The binder covered a mostly helical face of a phosphopantetheine-binding protein from Pseudomonadota, where exposed methionine and leucine side chains lay among acidic residues.

Target sequence: MSLNSEQIRAAVLAIVKRLAPEIDPAKIIADKPLRTQIDLDSMDWLNVLASIHEKLGIDIPETDYGKVQTLDSIVTYLAEKIPAAAQE

Starting nanobody (VHH): DVQLVESGGGLVQPGGSLRLSCAASGFTSSILLMGWFRQAPGKEREFIGAIDVRYGKKYYEVSEKGRFTISRDNSKNTLYLQMNSLRPEDTAVYYCAAQVDRSGGRAKRYWGQGTLVTVSS

The two are predicted to dock like this:
């Protein structure tokens, strides 16, 4: 079973919403850094990354943290890591 | 009672090393993350680094890269901070933090009382 970008986006937003229940996902600007829009400090952010690993099975290594600061970039990154074979 | 107890602080000369420990006890919920912060006199508390308990993922503040290493002993629920090449600007109270999962809300963060590190020639 494969995940498309819309499903990946929904899963990421659910992770963030669980950690910051006060947010309105509809107000998140997808191409601006999440941490400028949501009150998540560095420990909270590590929790998001670990939760992505737990829920979606994708480990984002420390060397890639700079590539995954916006909702759009996270979705793109994860979509590239999900095997094409899972679409079959 | 939930406790985080830091130890290992003290006076050290520039260029020296210290290893800080943080012992966690009394937690009834699973600890998700542990981390180190510090606060120098007259400054805001600043993040040093943290480790995720689930996968061992580490995240460091860029300015501390290469001198400080975080590690954890799962069997003792103890967090360590190895500090090398210490400088006078590293003088601060060093705080341990633990973040635990909470149903239906933001993860709860607990703080230790701090341990003083003084770097002076």
């Amino acid at each position: 079973m494969s995940l498309n970008s819309e499903q990946i986006r929904a899963a990421v937003l659910a992770i963030v919403k669980r950690l910051a229940p006060e947010i309105d996902p509809a107000k998140i600007i997808a191409d601006k850094p999440l941490r400028t829009q949501i009150d998540l400090d560095s420990m909270d952010w590590l929790n998001v990354l670990a939760s992505i690993h737990e829920k979606l099975g994708i480990d984002i290594p420390e060397t890639d943290y700079g590539k995954v600061q916006t909702l759009d970039s996270i979705v793109t990154y994860l979509a590239e890591k999900i095997p094409a074979a899972a679409q079959e | 009672d939930v406790q985080l107890v830091e130890s290992g602080g003290g006076l050290v000369q520039p260029g020296g090393s210290l290893r800080l420990s943080c012992a966690a006890s009394g937690f009834t919920s699973s600890i998700l993350l542990m981390g180190w912060f510090r606060q120098a006199p007259g400054k805001e508390r600043e993040f040093i680094g943290a480790i995720d308990v689930r996968y061992g993922k580490k995240y460091y503040e860029v300015s501390e890269k290469g001198r400080f290493t975080i590690s954890r002993d799962n069997s003792k629920n103890t967090l360590y901070l190895q500090m090398n090449s210490l400088r006078p600007e590293d003088t601060a109270v060093y705080y341990c933090a633990a973040q635990v999962d909470r149903s239906g809300g933001r993860a709860k963060r607990y703080w230790g009382q701090g341990t003083l590190v003084t770097v002076s020639s």

All structures and outcomes here were predicted by computation, and none was tested experimentally. Numbering ran sequentially along each chain rather than by an antibody scheme. Each candidate was built on the reference, meaning the best design up to that point, initially the starting nanobody.

Candidate 1, K58→H/Q99→L, was predicted to disfavor complex formation. In CDR3, Q99 had hydrogen-bonded to target D44. Leucine, with no polar group to offer, rested against target N47 instead, and framework F47 lost contact with target M43. The CDR2 swap at 58 removed only glancing contacts. The lost hydrogen bond may have contributed, but neither swap was tried alone.

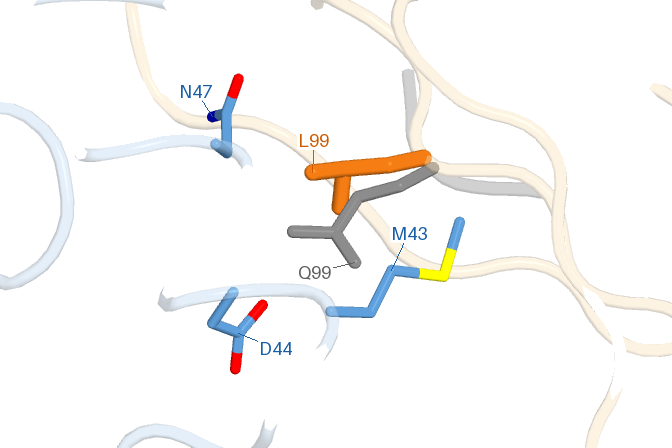
Q99→L near target M43, D44 and N47, with the old side chain gray, the new one orange and target residues blue. The close-ups each come from a single predicted structure, whose polar contacts are dashed; the text counts only contacts that most of the models share.

For candidate 2, Y55→N/R109→Y, the computed affinity showed a large decline from the reference. CDR2 Y55 had lain against target H53 and E54, while CDR3 R109 had formed salt bridges with target D41 and D44 and touched M43. The variant could not be placed reliably, so loss of the ring or the charge was only a plausible cause.

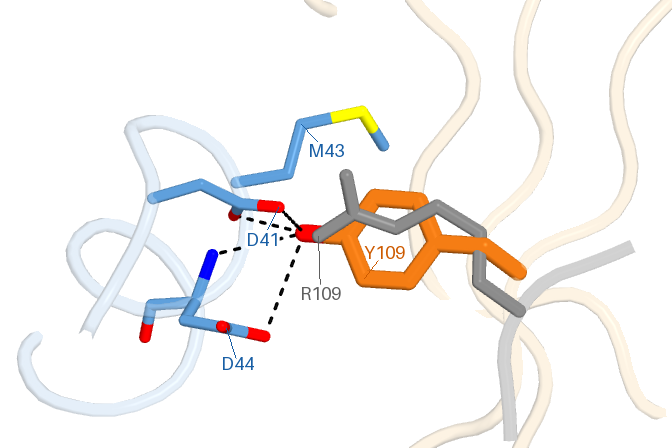
R109→Y with target D41, M43 and D44.

When D52→S/Y55→L/R102→E/R109→D was introduced in candidate 3, predicted binding weakened. Binder D109 put a negative charge beside target D41 and D44, probably turning attraction into repulsion. In CDR2, D52 had contacted target L46 and A50, whereas serine only grazed A50. Binder L55 kept the tyrosine's partners, and position 102 had no stable contact either way.

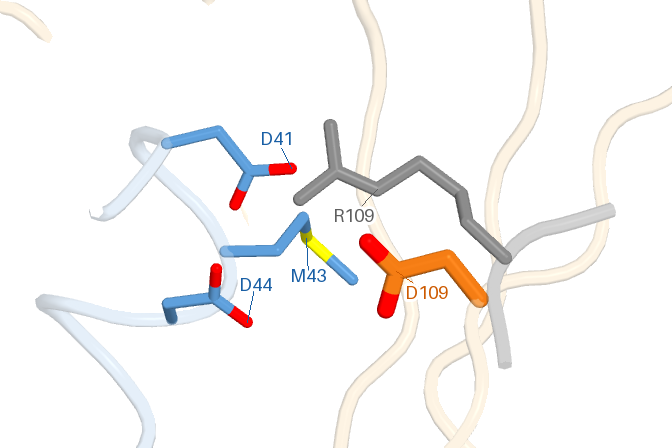
R109→D beside target D41, M43 and D44.

Candidate 4, bearing M34→Q/D52→T/Y55→F/Q99→L, was expected to stick to the target less well than the reference. Binder L99 again traded the hydrogen bond to target D44 for contact with N47. Binder T52 no longer reached target A50, and CDR1 L33 lost target L46. Contacts at binder positions 34 and 55 hardly changed, and no single swap could be blamed.

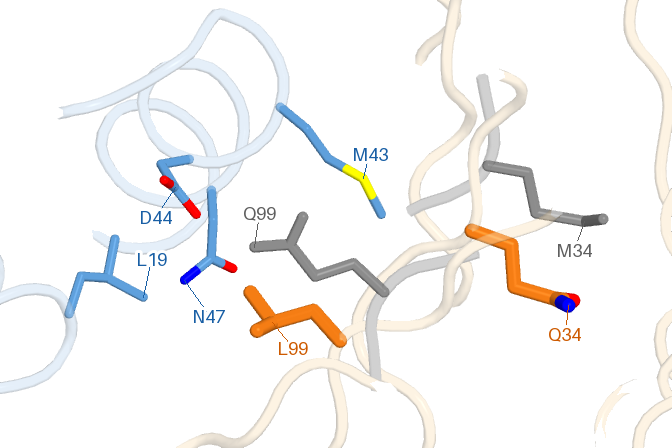
Q99→L and M34→Q with target L19, M43, D44 and N47.

Modelled binding strength for candidate 5, R54→S/Q99→G/R106→L/R109→H, was far lower than for the reference. Three binder arginines gave up their salt bridges: R54 with target E54, R106 with target E22 and D44, and R109 with target D41 and D44. Glycine also removed the hydrogen bond from binder position 99. Binder H109 still hydrogen-bonded to both aspartates and K108 gained a salt bridge to target D44, apparently too little compensation.

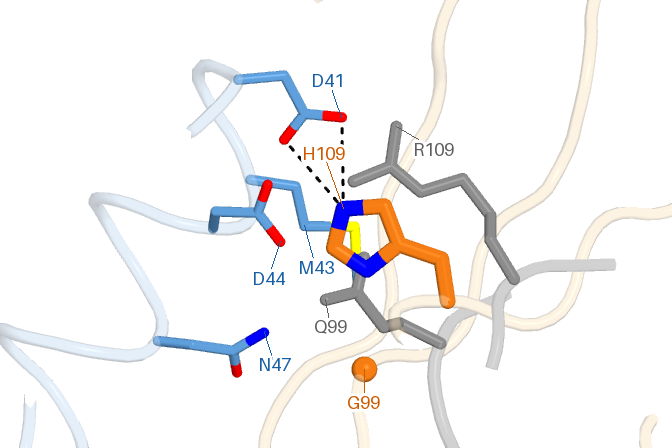
R109→H and Q99→G with target D41, M43, D44 and N47.

Candidate 6, containing R54→T/K57→I, was predicted to bind about as tightly as the reference. These CDR2 swaps removed salt bridges to target E54 and D59, and binder D101 lost its bridge to target R18. In exchange, the isoleucine settled against target L46, A50 and H53, and hydrogen bonds formed elsewhere with target S42 and N47. Gains seemed to balance losses, and the swaps were not kept.

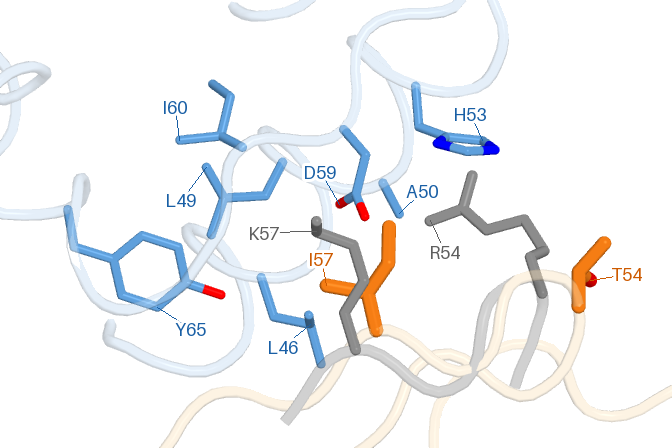
K57→I and R54→T with target L46, A50, H53 and D59.

Candidate 7, L33→F/I51→T/K57→F/Y59→F, strongly disfavored complex formation in the prediction. Binder L33 had sat against target L46 and N47, and CDR2 Y59 had hydrogen-bonded to target R35 while covering S42, L46 and Y65. New rings at 33 and 57 might have crowded the interface, but no dependable structure emerged to show it.

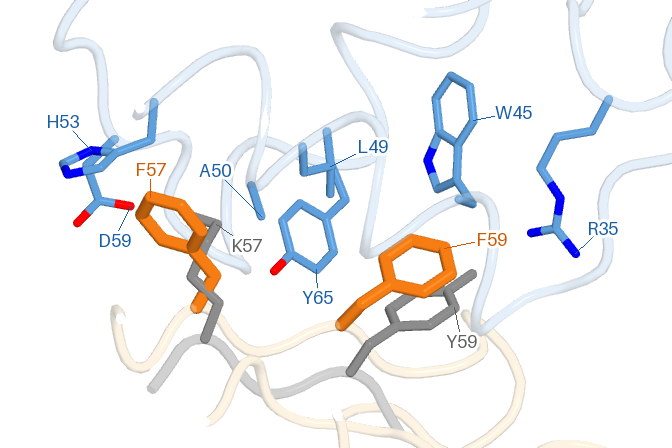
K57→F and Y59→F with target R35, A50, D59 and Y65.

Predicted affinity for candidate 8, L33→E/D52→F, declined from the reference. The glutamate touched target M43 and N47 but gave up L46 and brought its charge close to target D44. Binder F52 lay against target N47 and A50. Charge repulsion was a reasonable explanation, although the bulkier ring could also have contributed.

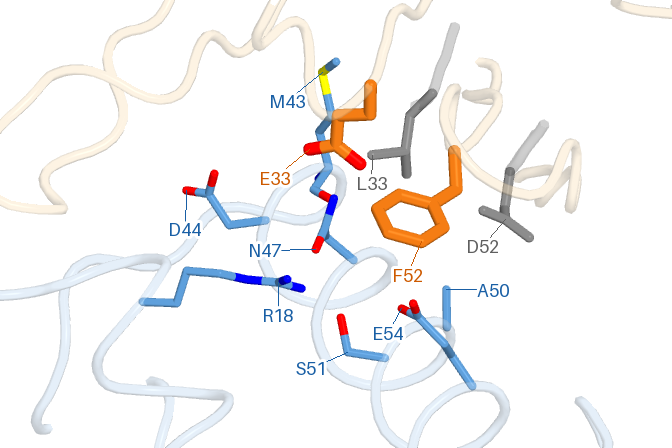
L33→E and D52→F with target M43, D44, N47 and A50.

With R54→S/A97→M introduced in candidate 9, modelled binding was greatly weakened. No reliable arrangement was found. Binder R54 had bridged to target E54, but candidate 6 had lost that bridge without net harm. Suspicion therefore fell on CDR3 position 97, where alanine had fitted against target M43 and a long methionine might have lacked room.

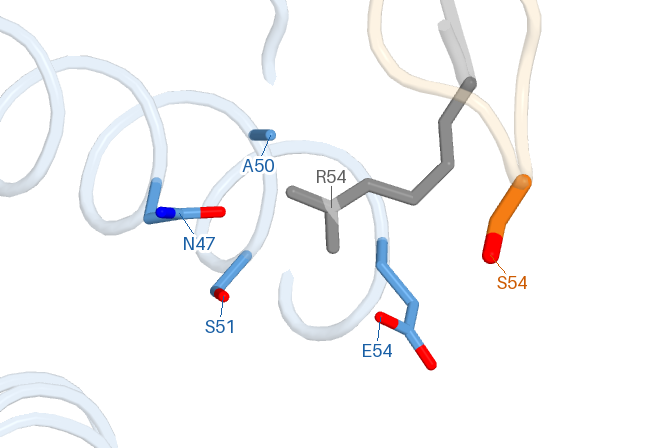
R54→S with target N47, A50, S51 and E54.

Candidate 10, bearing G35→N/R106→H, was predicted to stick far worse than the reference. CDR1 G35 had just brushed target M43, while CDR3 R106 had engaged target E22, D44 and the backbone of D39. Crowding near that methionine or loss of the arginine's bonds could have been responsible, but the variant's placement was too uncertain to tell.

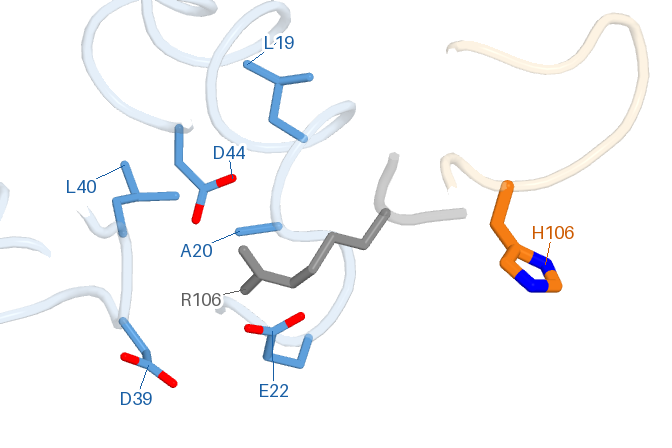
R106→H, laid onto the earlier design's pose, with target E22, D39 and D44.

Computed binding strength for candidate 11, R54→V/A107→I, was higher than for the reference. In CDR3, A107 had only skimmed target N47. Isoleucine packed against target R18 and L19 and made a backbone-to-backbone hydrogen bond with R18. Binder Q99 added contact with target M43 and a hydrogen bond to N47, and binder R106 now rested on target P21. Because V54 lost the salt bridge to target E54 and made no lasting contact, the gain probably came from CDR3, though the swaps were not separated. This became the reference.

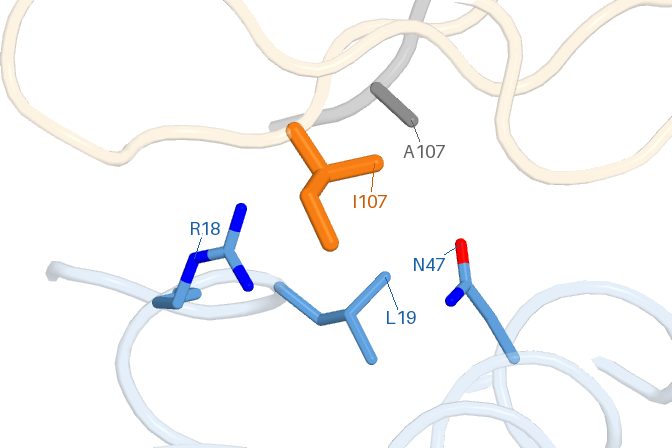
A107→I with target R18, L19 and N47.

Candidate 12, containing Y55→L/R106→K/I107→P/R109→K, was predicted to bind far more loosely than the new reference. Proline, which has no backbone NH, still touched target R18 and L19 but lost the hydrogen bond. Binder K109 bridged only to target D41, suggesting that arginine's broad, branched tip was better at spanning two aspartates. Binder L55 lost target E54, while K106 added contact with target L19.

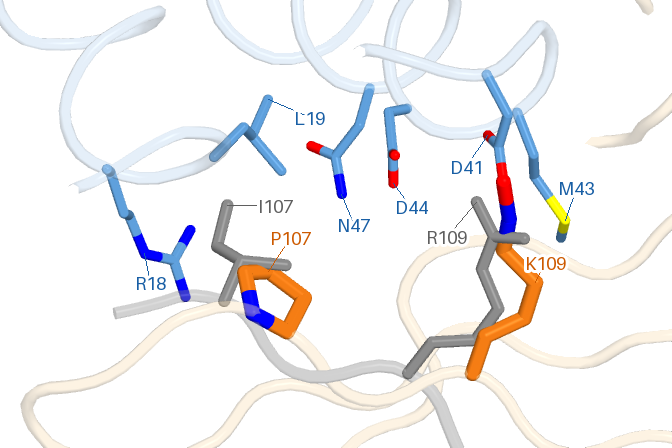
R109→K and I107→P with target R18, L19, D41 and D44.

Candidate 13, Q99→L/R106→Y, was expected to leave complex formation about unchanged. Leucine kept contact with target M43 and N47 without the glutamine's hydrogen bonds, and tyrosine took the arginine's place on target P21. Those hydrogen bonds thus seemed dispensable here, unless the tyrosine offset their loss. The reference stayed.

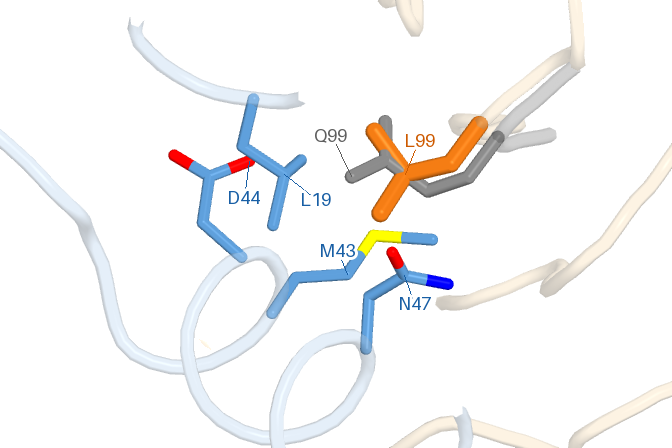
Q99→L with target L19, M43, D44 and N47.

For candidate 14, L33→I/Y55→N/D101→P/R109→E, predicted affinity fell steeply. The swaps removed the acid that had paired with target R18, reversed the charge facing target D41 and D44, and took the ring away from target H53. Any of these could have hurt, and the new contacts could not be established.

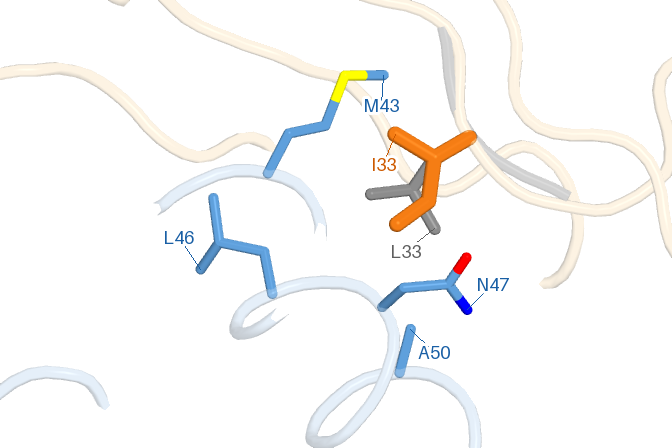
L33→I, laid onto the earlier design's pose, with target M43, L46 and N47.

When Y55→M/R106→F/I107→L/R109→N was introduced in candidate 15, computed binding weakened sharply. The complex had no trustworthy geometry. Short, neutral asparagine could not have replaced the arginine's salt bridges to target D41 and D44, which fitted the earlier losses involving binder position 109, though the other swaps may have shared the blame.

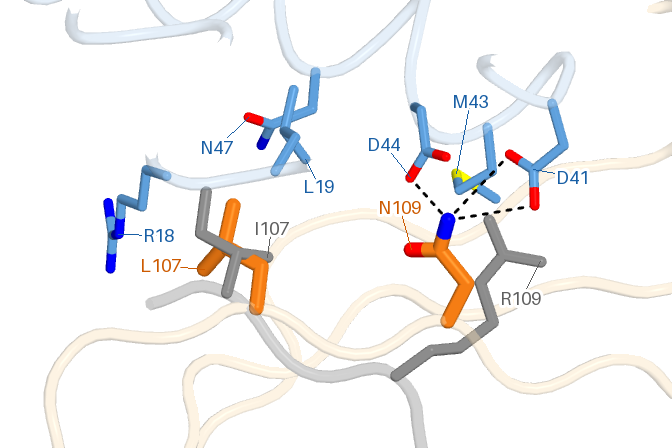
R109→N and I107→L with target R18, L19, D41 and D44.

Candidate 16, bearing L33→N/Y55→N, was modelled as sticking much worse than the reference. Binder L33 had by then covered target M43, L46 and N47, and Y55 had covered target H53 and E54. Both asparagines made only marginal contact, and binder Q99 lost both hydrogen bonds. Small polar side chains appeared unable to supply the packing, even with binder R109 intact.

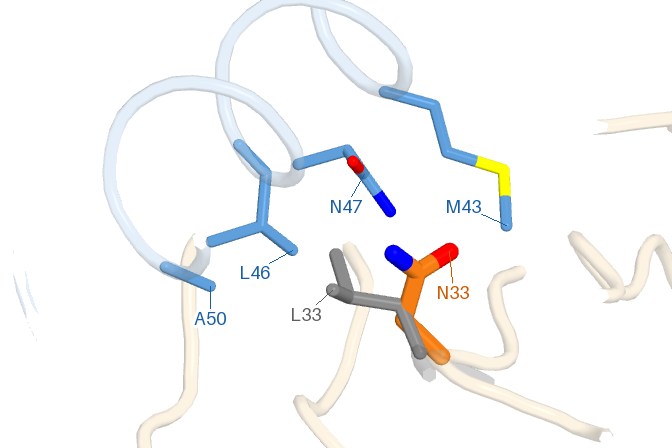
L33→N with target M43, L46, N47 and A50.

Predicted binding strength for candidate 17, L33→I/Y59→D/R106→E/R109→Y, was far below that of the reference. The binder lost the ring that had lain on target L46 and Y65, shed two arginines and gained two acids. That seemed a poor match for an acidic surface, but no credible bound structure was available to confirm it.

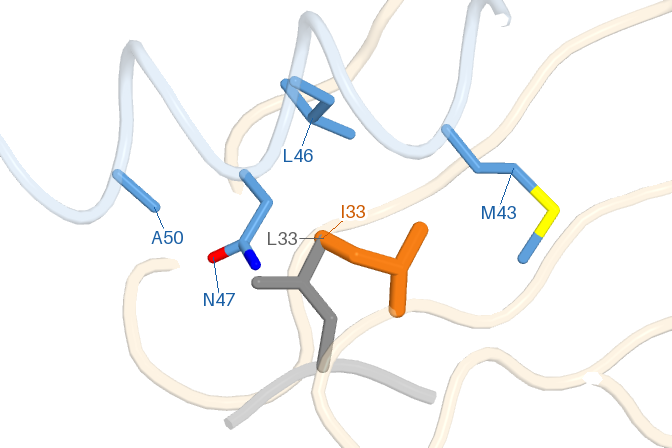
L33→I with target M43, L46, N47 and A50.

Candidate 18, containing K57→I/Y59→W, bound with essentially unchanged tightness in the prediction. Tryptophan kept contact with target L46 and Y65, reached E62 and hydrogen-bonded to Y65. Isoleucine gave up the salt bridge to target D59 and the hydrogen bond to the target I60 backbone, retaining only faint contacts. The effects may have cancelled, and neither swap was kept.

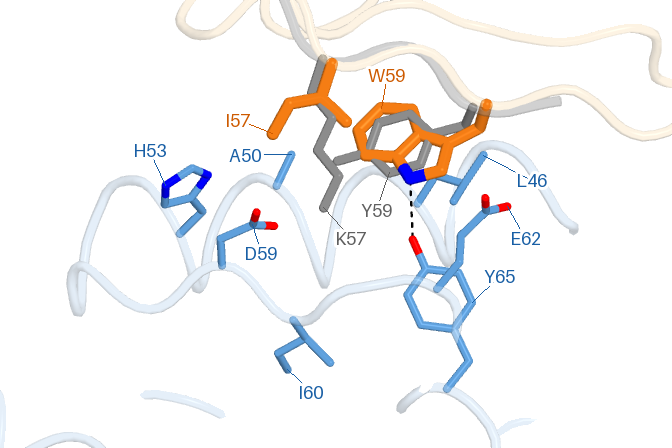
Y59→W and K57→I with target L46, D59, I60, E62 and Y65.

Candidate 19, D52→V/Y55→F/R106→Y/K108→R, was predicted to favor complex formation. Valine sat against target A50, which aspartate had only grazed in the reference, plausibly a better match for a methyl group. Binder F55 kept target H53 and E54 without a hydroxyl, Y106 contacted target R18 as well as P21, and Y59 gained target E62. Binder R108 made no stable contact. No swap could be credited alone, and all four were kept.

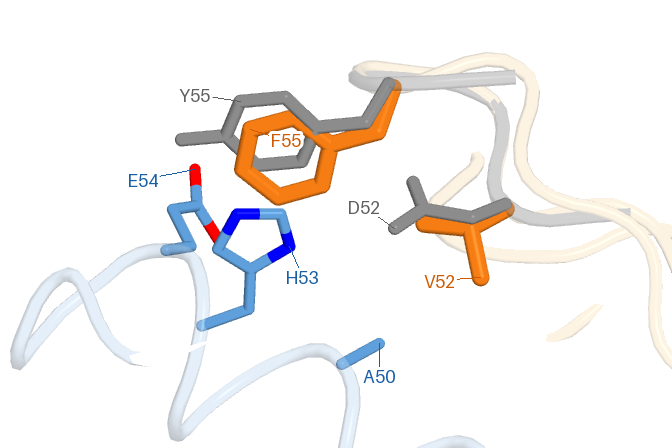
Y55→F and D52→V with target A50, H53 and E54.

Candidate 19 was the best design overall. It carried D52→V/R54→V/Y55→F/R106→Y/A107→I/K108→R, had a confidently modelled interface and was predicted to bind far better than the starting nanobody.

Final sequence: DVQLVESGGGLVQPGGSLRLSCAASGFTSSILLMGWFRQAPGKEREFIGAIVVVFGKKYYEVSEKGRFTISRDNSKNTLYLQMNSLRPEDTAVYYCAAQVDRSGGYIRRYWGQGTLVTVSS

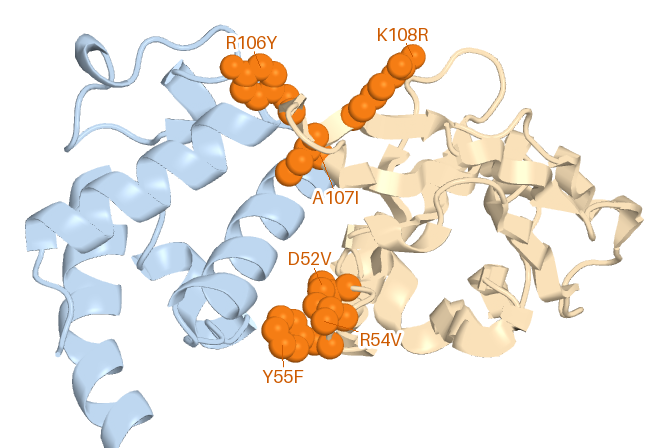
The final complex, with the target pale blue, the binder pale orange and side chains that differ from the start as orange spheres.

The predictions favored a binder that surrounded target M43 and L46 with nonpolar side chains, supplied by L33, F37, F47, Y59 and a small A97. Beside that patch they favored arginine at binder position 109, spanning target D41 and D44. Every candidate that replaced it fared worse, though always with other swaps present. Binder Q99 added hydrogen bonds there, with less consistent evidence of need.

Toward target R18, L19 and P21, the favored CDR3 offered an acid at 101, tyrosine at 106 and isoleucine at 107 with its backbone free to hydrogen-bond. In CDR2, the best design placed a small hydrophobic residue at 52 against target A50 and a ring at 55 against target H53 and E54, while the salt bridges from binder positions 54 and 57 could be traded away. The predictions went against designs with acids near target D41 and D44, polar residues at binder position 33, asparagine at 55, proline at 107 and, more tentatively, larger side chains at 35 or 97.